Interface mutations in a minibinder against a Labrys aryl-sulfate sulfotransferase

The starting design was a helical minibinder of 91 residues, modelled with its first helix lying across the target, an aryl-sulfate sulfotransferase from Labrys (possibly a single domain of it). All structures and effects on binding described here came from computation rather than measurement.

Target sequence: MKSKVVKRSIVIAGHKTSVSLEDAFWETLKELAAKRDLTLSDVVAEIDATRAQGNLSSAIRLFVLENVRRG

Starting design: HNNLSPKEKREELLTTLIILFSFAEYEDHGGKDKFEEWLLGPGFLERYFTEKELERAIKKLKKEAKPGDKKANEIIEVLEKALEQVKKANQ

Predicted complex (target, then binder):
């Protein structure tokens, strides 16, 4: 069970940043943002601002895991 | 075949995501020992994983991993320690 990690560029608070995520995490993150009527950039900015993890990709993965469980 | 309930679909997705997470964090942290140290740190596991979720992920990874896949086997070892830690926290 492998999925390719893809480097993606996203704008956070006017700054380009890069995240490396598997398609499954990226697509799920987009779905979670849509459910909240937020752009992907909005959700990632919130994750970045409140993260306990030093690595943004890890923070996003944990956010996705936590929020998939909740439904 | 799409007969899964919404709950079952969520469980299947979560199992897949936990496995992918484990491979990614293994790589990001630089191997088994660093991944284990990070994952098993205090106050971490119980927030993100249940016993059932870890059991499903371990079972699926064991089924899919080939003999001699060192990375998969090391991840299984770390996940089994994580399961043990979550079980103790639930006692």
């Amino acid at each position: 069970m492998k999925s390719k990690v893809v480097k993606r560029s996203i704008v956070i608070a006017g700054h380009k940043t890069s995240v490396s995520l598997e398609d499954a995490f990226w697509e799920t993150l987009k779905e979670l943002a849509a459910k909240r009527d937020l752009t992907l950039s909005d959700v990632v900015a919130e994750i970045d601002a409140t993260r306990a993890q030093g690595n943004l990709s890890s923070a996003i993965r944990l956010f996705v895991l936590e929020n998939v469980r909740r439904g | 075949h799409n007969n899964l309930s919404p709950k079952e679909k969520r469980e299947e997705l979560l199992t897949t995501l936990i496995i992918l997470f484990s491979f990614a964090e293994y790589e990001d942290h630089g191997g088994k020992d660093k991944f284990e140290e990070w994952l098993l740190g205090p106050g971490f596991l119980e927030r993100y994983f249940t016993e059932k979720e870890l059991e499903r992920a371990i079972k699926k990874l064991k089924k899919e991993a080939k003999p001699g896949d060192k990375k998969a086997n090391e991840i299984i070892e770390v996940l089994e320690k994580a399961l043990e830690q979550v079980k103790k926290a639930n006692q």

On that first helix, Leu14, Leu17 and Phe21 covered a hydrophobic patch that included target Phe25, Leu62, Leu65 and Val68. Further along, binder Glu25 and Asp28 paired with target Arg61, while Ile19 and Leu20 met the target's N-terminus. A binder loop carrying Phe44, Arg47, Tyr48 and Phe49 rested against the target's C-terminal helix. Each variant was compared with the baseline, the best design up to that point. Throughout, mutated residues belong to the binder and their contact partners to the target.

The first variant, D28K+F49E, replaced the aspartate paired with target Arg61 and a loop phenylalanine resting on Leu65. Predicted binding was far weaker. No reliable pose emerged, but a lysine facing an arginine and a carboxylate against a leucine were both plausible liabilities.

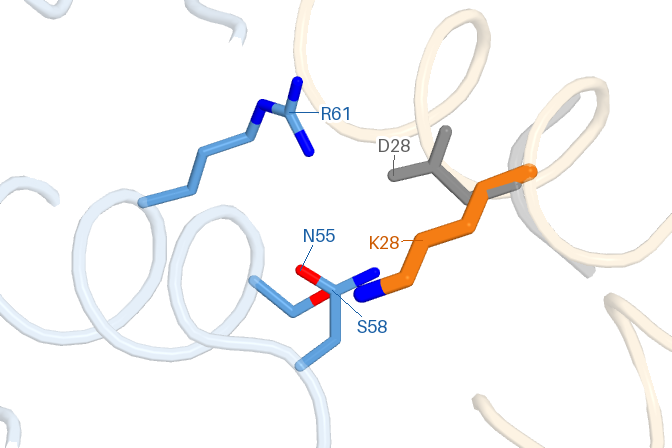
D28K laid onto the starting pose near target Asn55, Ser58 and Arg61, with the old side chain gray, the new one orange and target residues blue. Here and below, any dashes link polar atoms that lie close in one sampled model; a bond that most other predictions lack is treated as absent in the text.

In L17F+T50W+E53N, Leu17 had contacted target Ala24 and Phe25, while Thr50 grazed Arg69 and Glu53 formed a salt bridge with it. The variant underperformed badly in silico. Trp50 lay against Arg69 and the bridge disappeared. Phe17 reached additionally to Thr28, Val64 and Val68, but binder Phe21 lost target Phe25, suggesting that the larger ring disturbed neighboring packing.

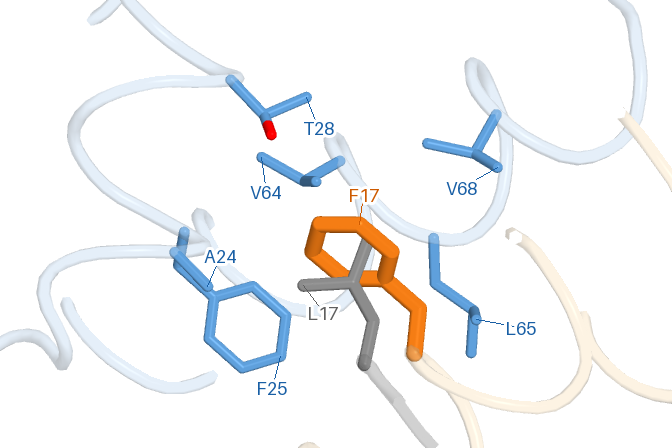
L17F among target Ala24, Phe25, Thr28, Val64, Leu65 and Val68.

L13E+S22I+E25L altered a leucine on target Val68, a serine without lasting contacts, and the glutamate that bound Ser58 and Arg61. Predicted affinity decreased. Glu13 only brushed Thr28 and Val68, and neither Ile22 nor Leu25 engaged the target. Losing polar bonds at one site while adding charge beside a valine at another may have accounted for the decline.

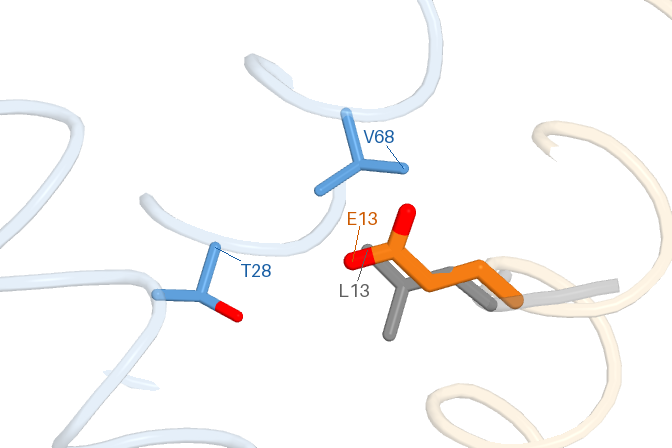
L13E beside target Thr28 and Val68.

T16K+L20D addressed the target's N-terminus, where Thr16 skimmed Met1 and Leu20 leaned on Ser3. The pair was predicted to boost binding and became the baseline. Both new residues hydrogen-bonded to Ser3, with Lys16 also contacting Ala24, and Asp20 contacting Glu22 and Phe25. Binder Phe23 and Glu27 now engaged target Lys2. Better anchoring of this terminal segment was the likely benefit, although the two mutations' shares could not be separated.

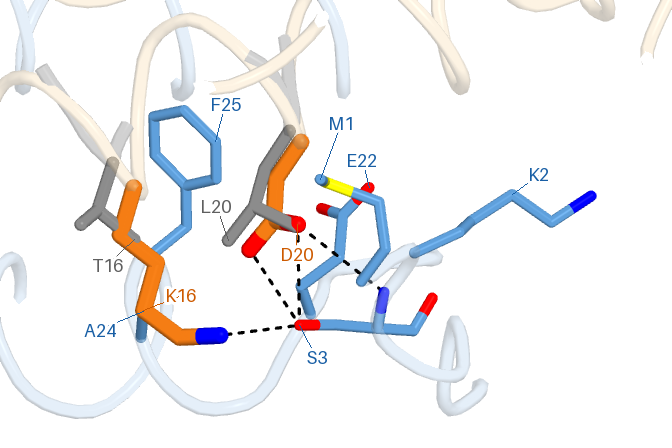
L20D and T16K near target Met1, Lys2, Ser3, Glu22, Ala24 and Phe25.

L13R+I19V+E25Q changed light contacts with target Thr28 and Val68 (Leu13) and Met1 (Ile19), along with the glutamate bound to Ser58 and Arg61. Predicted binding was essentially unchanged, and the baseline stood. Arg13 hydrogen-bonded to Thr28 and paired with Glu31, Val19 still grazed Met1, and Gln25 kept the Ser58 bond without the salt bridge. Gains and losses may have cancelled.

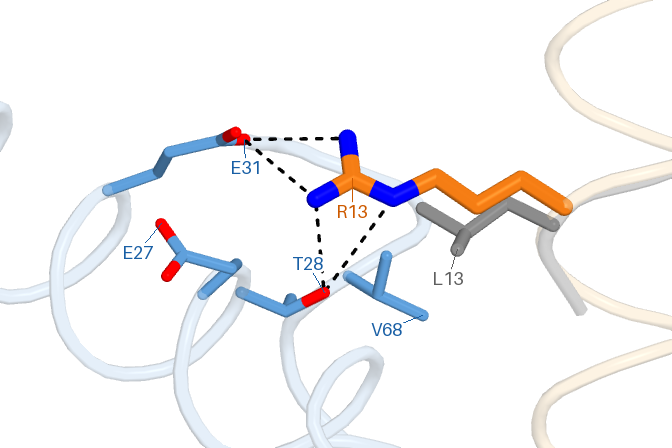
L13R near target Glu27, Thr28, Glu31 and Val68.

Of the residues replaced in E12R+D28N+N73H, only Asp28 held the target, through its salt bridge to Arg61. This variant outperformed the baseline in silico and replaced it. Asn28 hydrogen-bonded to Asn55 and Ser58, while Arg12 and His73 made no steady contact. An amide, able to donate and accept hydrogen bonds, seemed to suit this polar site, though indirect effects of the other mutations remained possible.

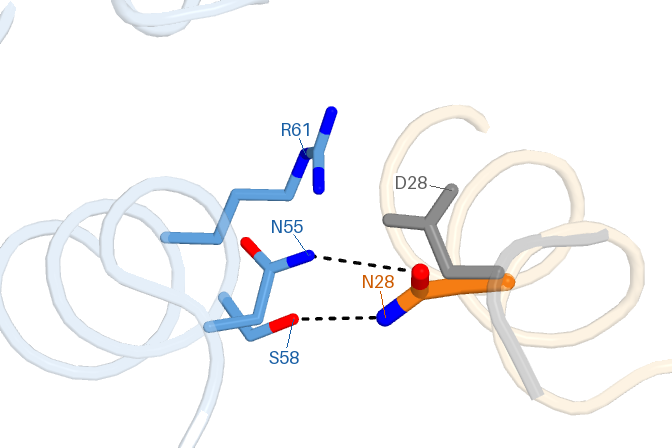
D28N with target Asn55, Ser58 and Arg61.

L13E+T15D+R47L involved the leucine near target Thr28 and Val68, a threonine with no partner, and a loop arginine that paired with Glu66 and bonded through its backbone to Arg69. Predicted affinity fell sharply. Glu13 hydrogen-bonded to Thr28 but sat close to Glu31, Asp15 found no partner, and Leu47 merely brushed Arg69. Charge repulsion and the lost loop bonds probably both contributed.

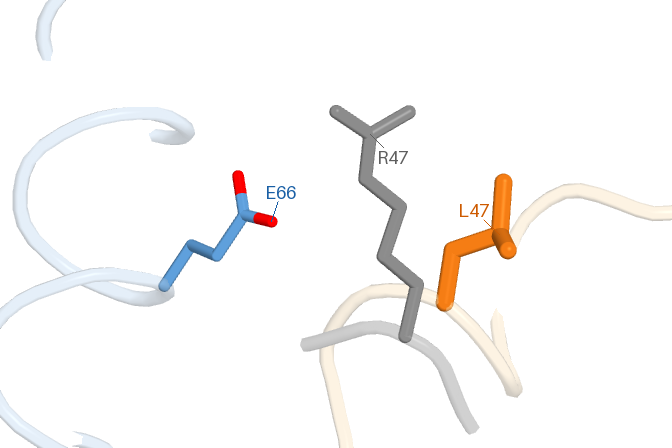
R47L beside target Glu66.

Before F21R+F23L+E27G, Phe21 nestled among target Phe25, Arg61, Leu62 and Leu65, Phe23 covered Met1 and Lys2, and Glu27 paired with Lys2. The mutations were predicted to diminish binding greatly. Arg21 bridged to Glu22 but abandoned the hydrophobic patch and approached the like charge of Arg61, probably the main cost. Leu23 touched Met1 and Ser3, and Gly27 offered Lys2 nothing.

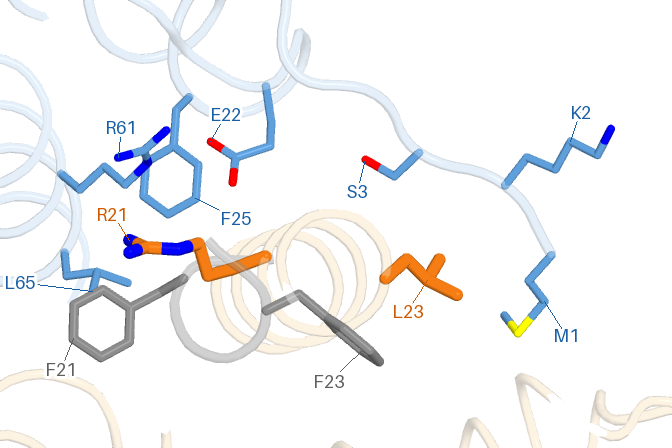
F21R and F23L near target Met1, Lys2, Ser3, Glu22, Phe25, Arg61 and Leu65.

L17Y+D20G+K60F replaced the leucine on target Ala24 and Phe25, the aspartate bonded to Ser3, and a lysine by then out of contact. Predicted binding was much weaker. Tyr17 extended to Val64 and Val68 and hydrogen-bonded to Thr28, yet binder Phe21 again lost target Phe25. Gly20 made only glancing contacts, and Phe60 none that lasted. Crowding by the ring and loosening of the helix by glycine were both possible causes.

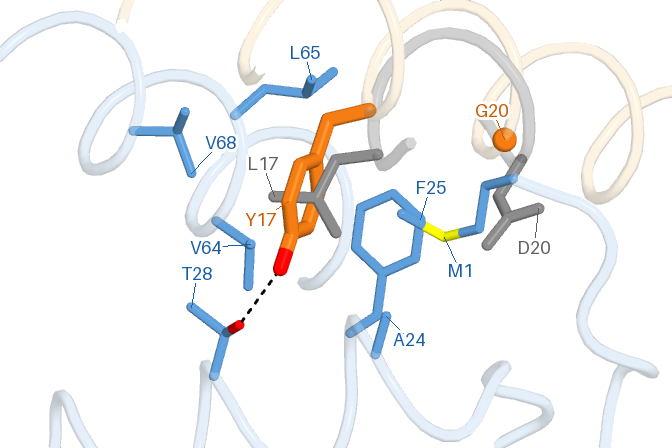
L17Y and D20G near target Met1, Ala24, Phe25, Thr28, Val64, Leu65 and Val68.

D20L+W38F removed side chains that hydrogen-bonded to target Ser3 and Gln53, respectively. The variant performed about as well as the baseline in silico and was not adopted. Leu20 lay against Ser3, Glu22 and Phe25, Phe38 lost touch with the target, and binder Lys16 released Ser3. These hydrogen bonds therefore appeared dispensable here, perhaps because leucine packing compensated.

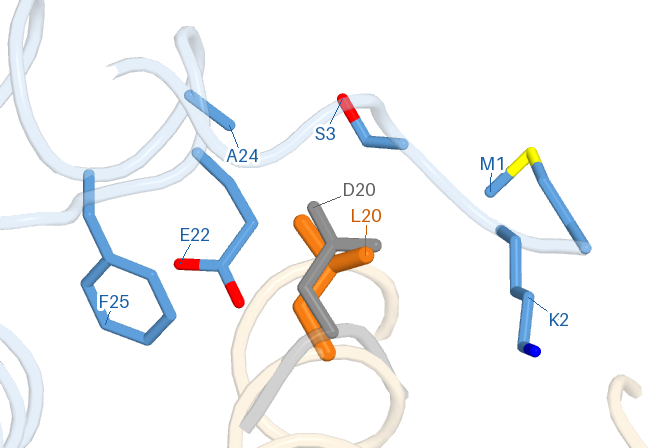
D20L with target Met1, Lys2, Ser3, Glu22, Ala24 and Phe25.

In L13E+D20M+F23Y, the original residues had grazed target Thr28 and Val68, bonded to Ser3, and covered Met1 and Lys2, in that order. A large decrease in predicted affinity followed. Glu13 remained peripheral, Met20 spread over Met1, Ser3, Glu22 and Ala24 without holding Phe25, and Tyr23 disengaged. Binder Lys16 also lost Ser3 and Ala24, pointing to a loosened grip around the target's N-terminus.

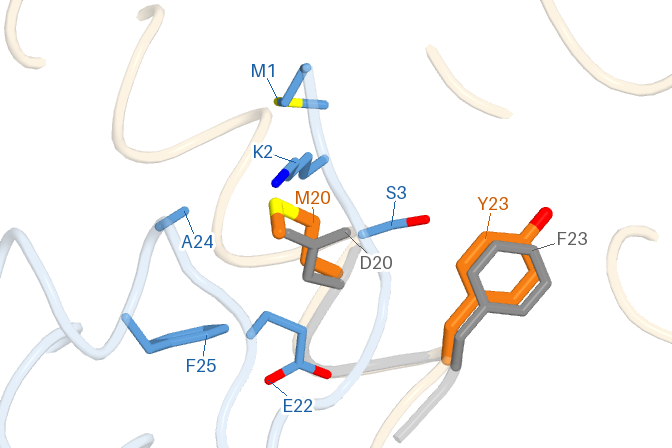
D20M and F23Y near target Met1, Lys2, Ser3, Glu22, Ala24 and Phe25.

D20M+L61M+E64L changed the same aspartate and two residues of the binder's third helix that rested on target Met1. It underperformed in silico. Neither Met61 nor Leu64 retained Met1, and binder Glu27 lost Lys2. Met20 touched Ser3, Glu22 and Ala24 but again missed Phe25, which may explain why it fared worse than leucine, although the accompanying mutations differed.

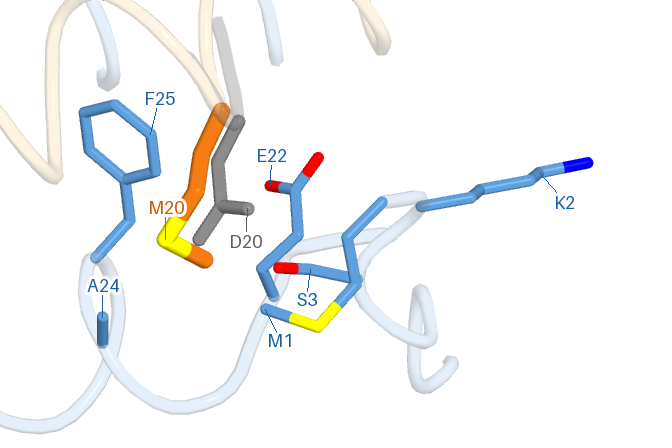
D20M with target Met1, Lys2, Ser3, Glu22, Ala24 and Phe25.

K16Y+K71E replaced one lysine that contacted target Ser3 and Ala24 and another, on the fourth helix, that lay near the like-charged Lys2. Predicted affinity hardly moved, so the baseline was kept. Tyr16 had no lasting partner, whereas Glu71 formed a salt bridge with Lys2. The improved electrostatics may have offset the lost contacts.

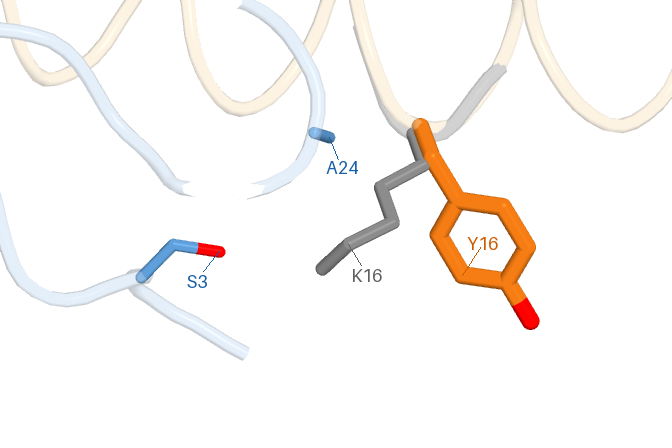
K16Y beside target Ser3 and Ala24.

G41I+E53A+K71E combined that charge reversal near target Lys2 with mutations of a noncontacting loop glycine and the glutamate paired with Arg69. Predicted binding was stronger, and all three mutations were carried forward. Glu71 again bridged to Lys2, now with binder Lys16 intact, and binder Leu17 gained target Leu65 and Val68. Turning repulsion into attraction probably helped, though Ile41 and Ala53, which had no steady contacts, could have acted indirectly.

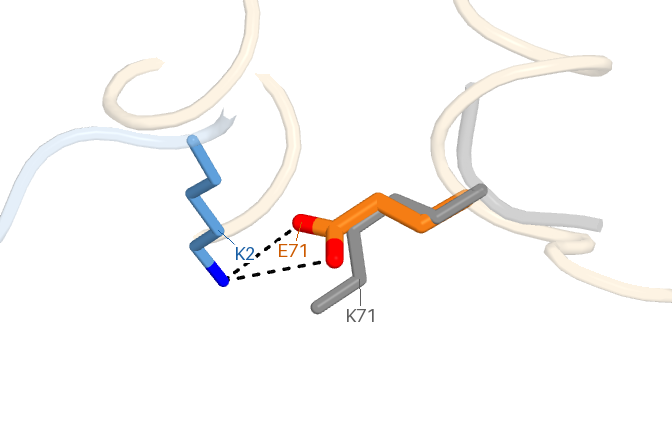
K71E beside target Lys2.

L17V+F23R+Y48D altered three packing residues: Leu17 on target Ala24, Phe25, Leu65 and Val68, Phe23 on Met1 and Lys2, and Tyr48 on Leu62, Leu65 and Glu66. Predicted affinity dropped steeply. The complex could not be modelled with confidence, but the variant had removed much hydrophobic surface and would have placed like charges near both Lys2 and Glu66.

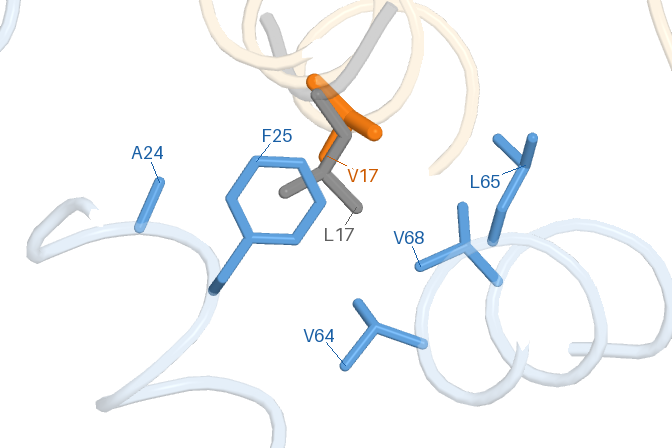
L17V near target Ala24, Phe25, Val64, Leu65 and Val68.

E25P+E46L+F49L replaced the glutamate holding target Ser58 and Arg61 and two loop residues whose backbones bonded to Arg69. The combination was predicted to diminish binding severely. Both backbone bonds survived, but Pro25 made no steady contact and binder Asn28 lost Ser58. Proline probably distorted the helix as well as removing its polar bonds.

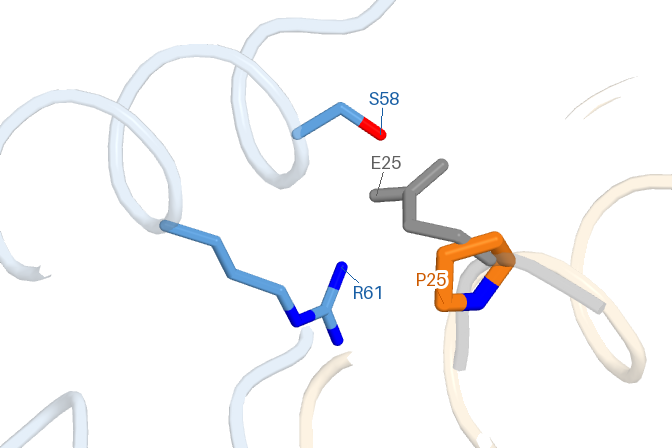
E25P near target Ser58 and Arg61.

In L14I+L17W+Y48H, Leu14 had contacted target Val68 and Arg69, Leu17 the hydrophobic patch, and Tyr48 Leu62, Leu65 and Glu66. The variant underperformed by a wide margin in silico. Ile14 kept only Val68, and His48 only Leu62. Trp17 reached Thr28 and Val64 but gave up Leu65, consistent with a site poorly shaped for aromatic rings.

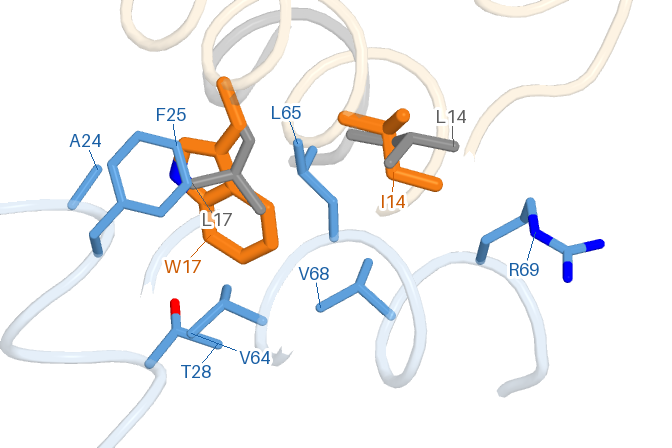
L17W and L14I near target Ala24, Phe25, Thr28, Val64, Leu65, Val68 and Arg69.

F23E+A24Q+T50Q changed the residues lying against target Met1 and Lys2, Arg61, and Arg69, respectively. Predicted binding was weaker. Glu23 touched Lys2 without forming a salt bridge, Gln24 stayed on Arg61, and Gln50 only skimmed Arg69. Neither Glu23 nor binder Leu61 held Met1, so reduced hydrophobic cover of that methionine was a plausible cause.

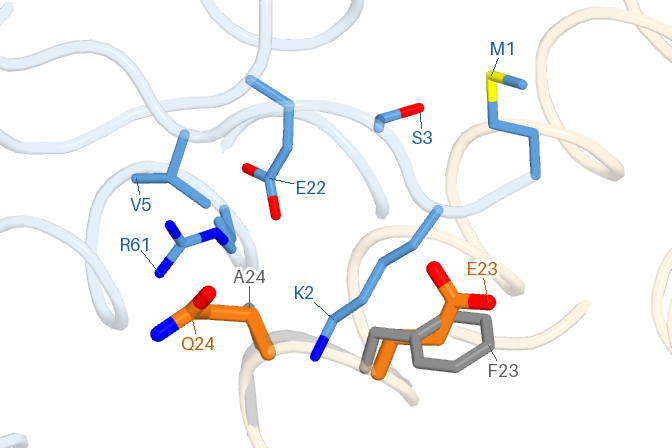
A24Q and F23E near target Met1, Lys2, Ser3, Val5, Glu22 and Arg61.

F23L+A24H+W38H revisited the phenylalanine on target Met1 and Lys2 and the alanine on Arg61, adding a tryptophan that by then only grazed Gln53 and Leu62. Predicted affinity stayed about level, leaving the baseline in place. Leu23 contacted Met1 and Ser3, His24 hydrogen-bonded to Arg61, and His38 had no steady partner. Leucine apparently covered Met1 adequately, and the new bond may have balanced those lost to Ser3 and Ser58.

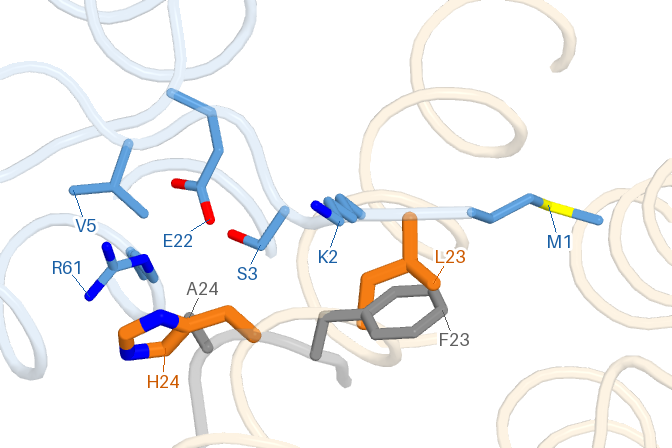
F23L and A24H near target Met1, Lys2, Ser3, Val5, Glu22 and Arg61.

The best design overall was thus E12R+T16K+L20D+D28N+G41I+E53A+K71E+N73H. Its interface was modelled with confidence, and its predicted binding was far stronger than that of the starting design.

Final design: HNNLSPKEKRERLLTKLIIDFSFAEYENHGGKDKFEEWLLIPGFLERYFTEKALERAIKKLKKEAKPGDKEAHEIIEVLEKALEQVKKANQ

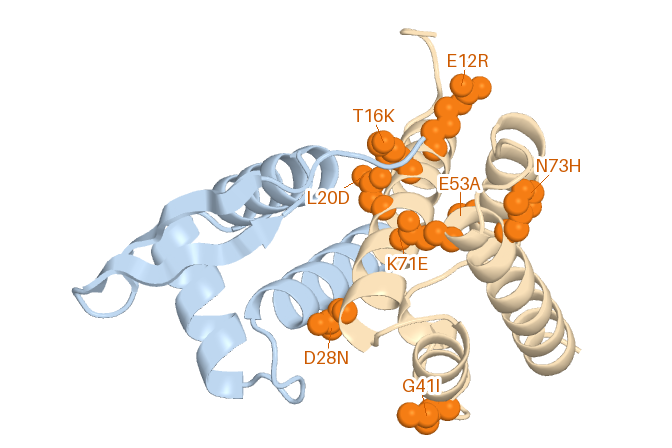
The final complex, with the target pale blue, the binder pale orange and side chains that differ from the start as orange spheres.

Because mutations came in groups, preferences at single positions remained inferences. The predictions favored a hydrophobic center, with binder Leu14, Leu17, Phe21 and Tyr48 covering target Phe25, Leu62, Leu65 and Val68. Every variant that changed one of these fared much worse, even when an aromatic ring at position 17 reached more of the target.

Around that center, the predictions favored polar residues at binder positions 25 (glutamate or glutamine) and 28 (asparagine), facing target Asn55, Ser58 and Arg61. The target's N-terminus was best served by phenylalanine or leucine at position 23 against Met1 and glutamates at 27 and 71 against Lys2. Binder Lys16 and Asp20 supplied useful but replaceable hydrogen bonds to Ser3, while Trp38 and Glu53 appeared expendable. The changes to avoid, on these predictions, were charge within the hydrophobic center, glutamate at position 13 near target Glu31, methionine at 20, proline or glycine in the contacting helix, and like charges facing target Lys2 or Arg61.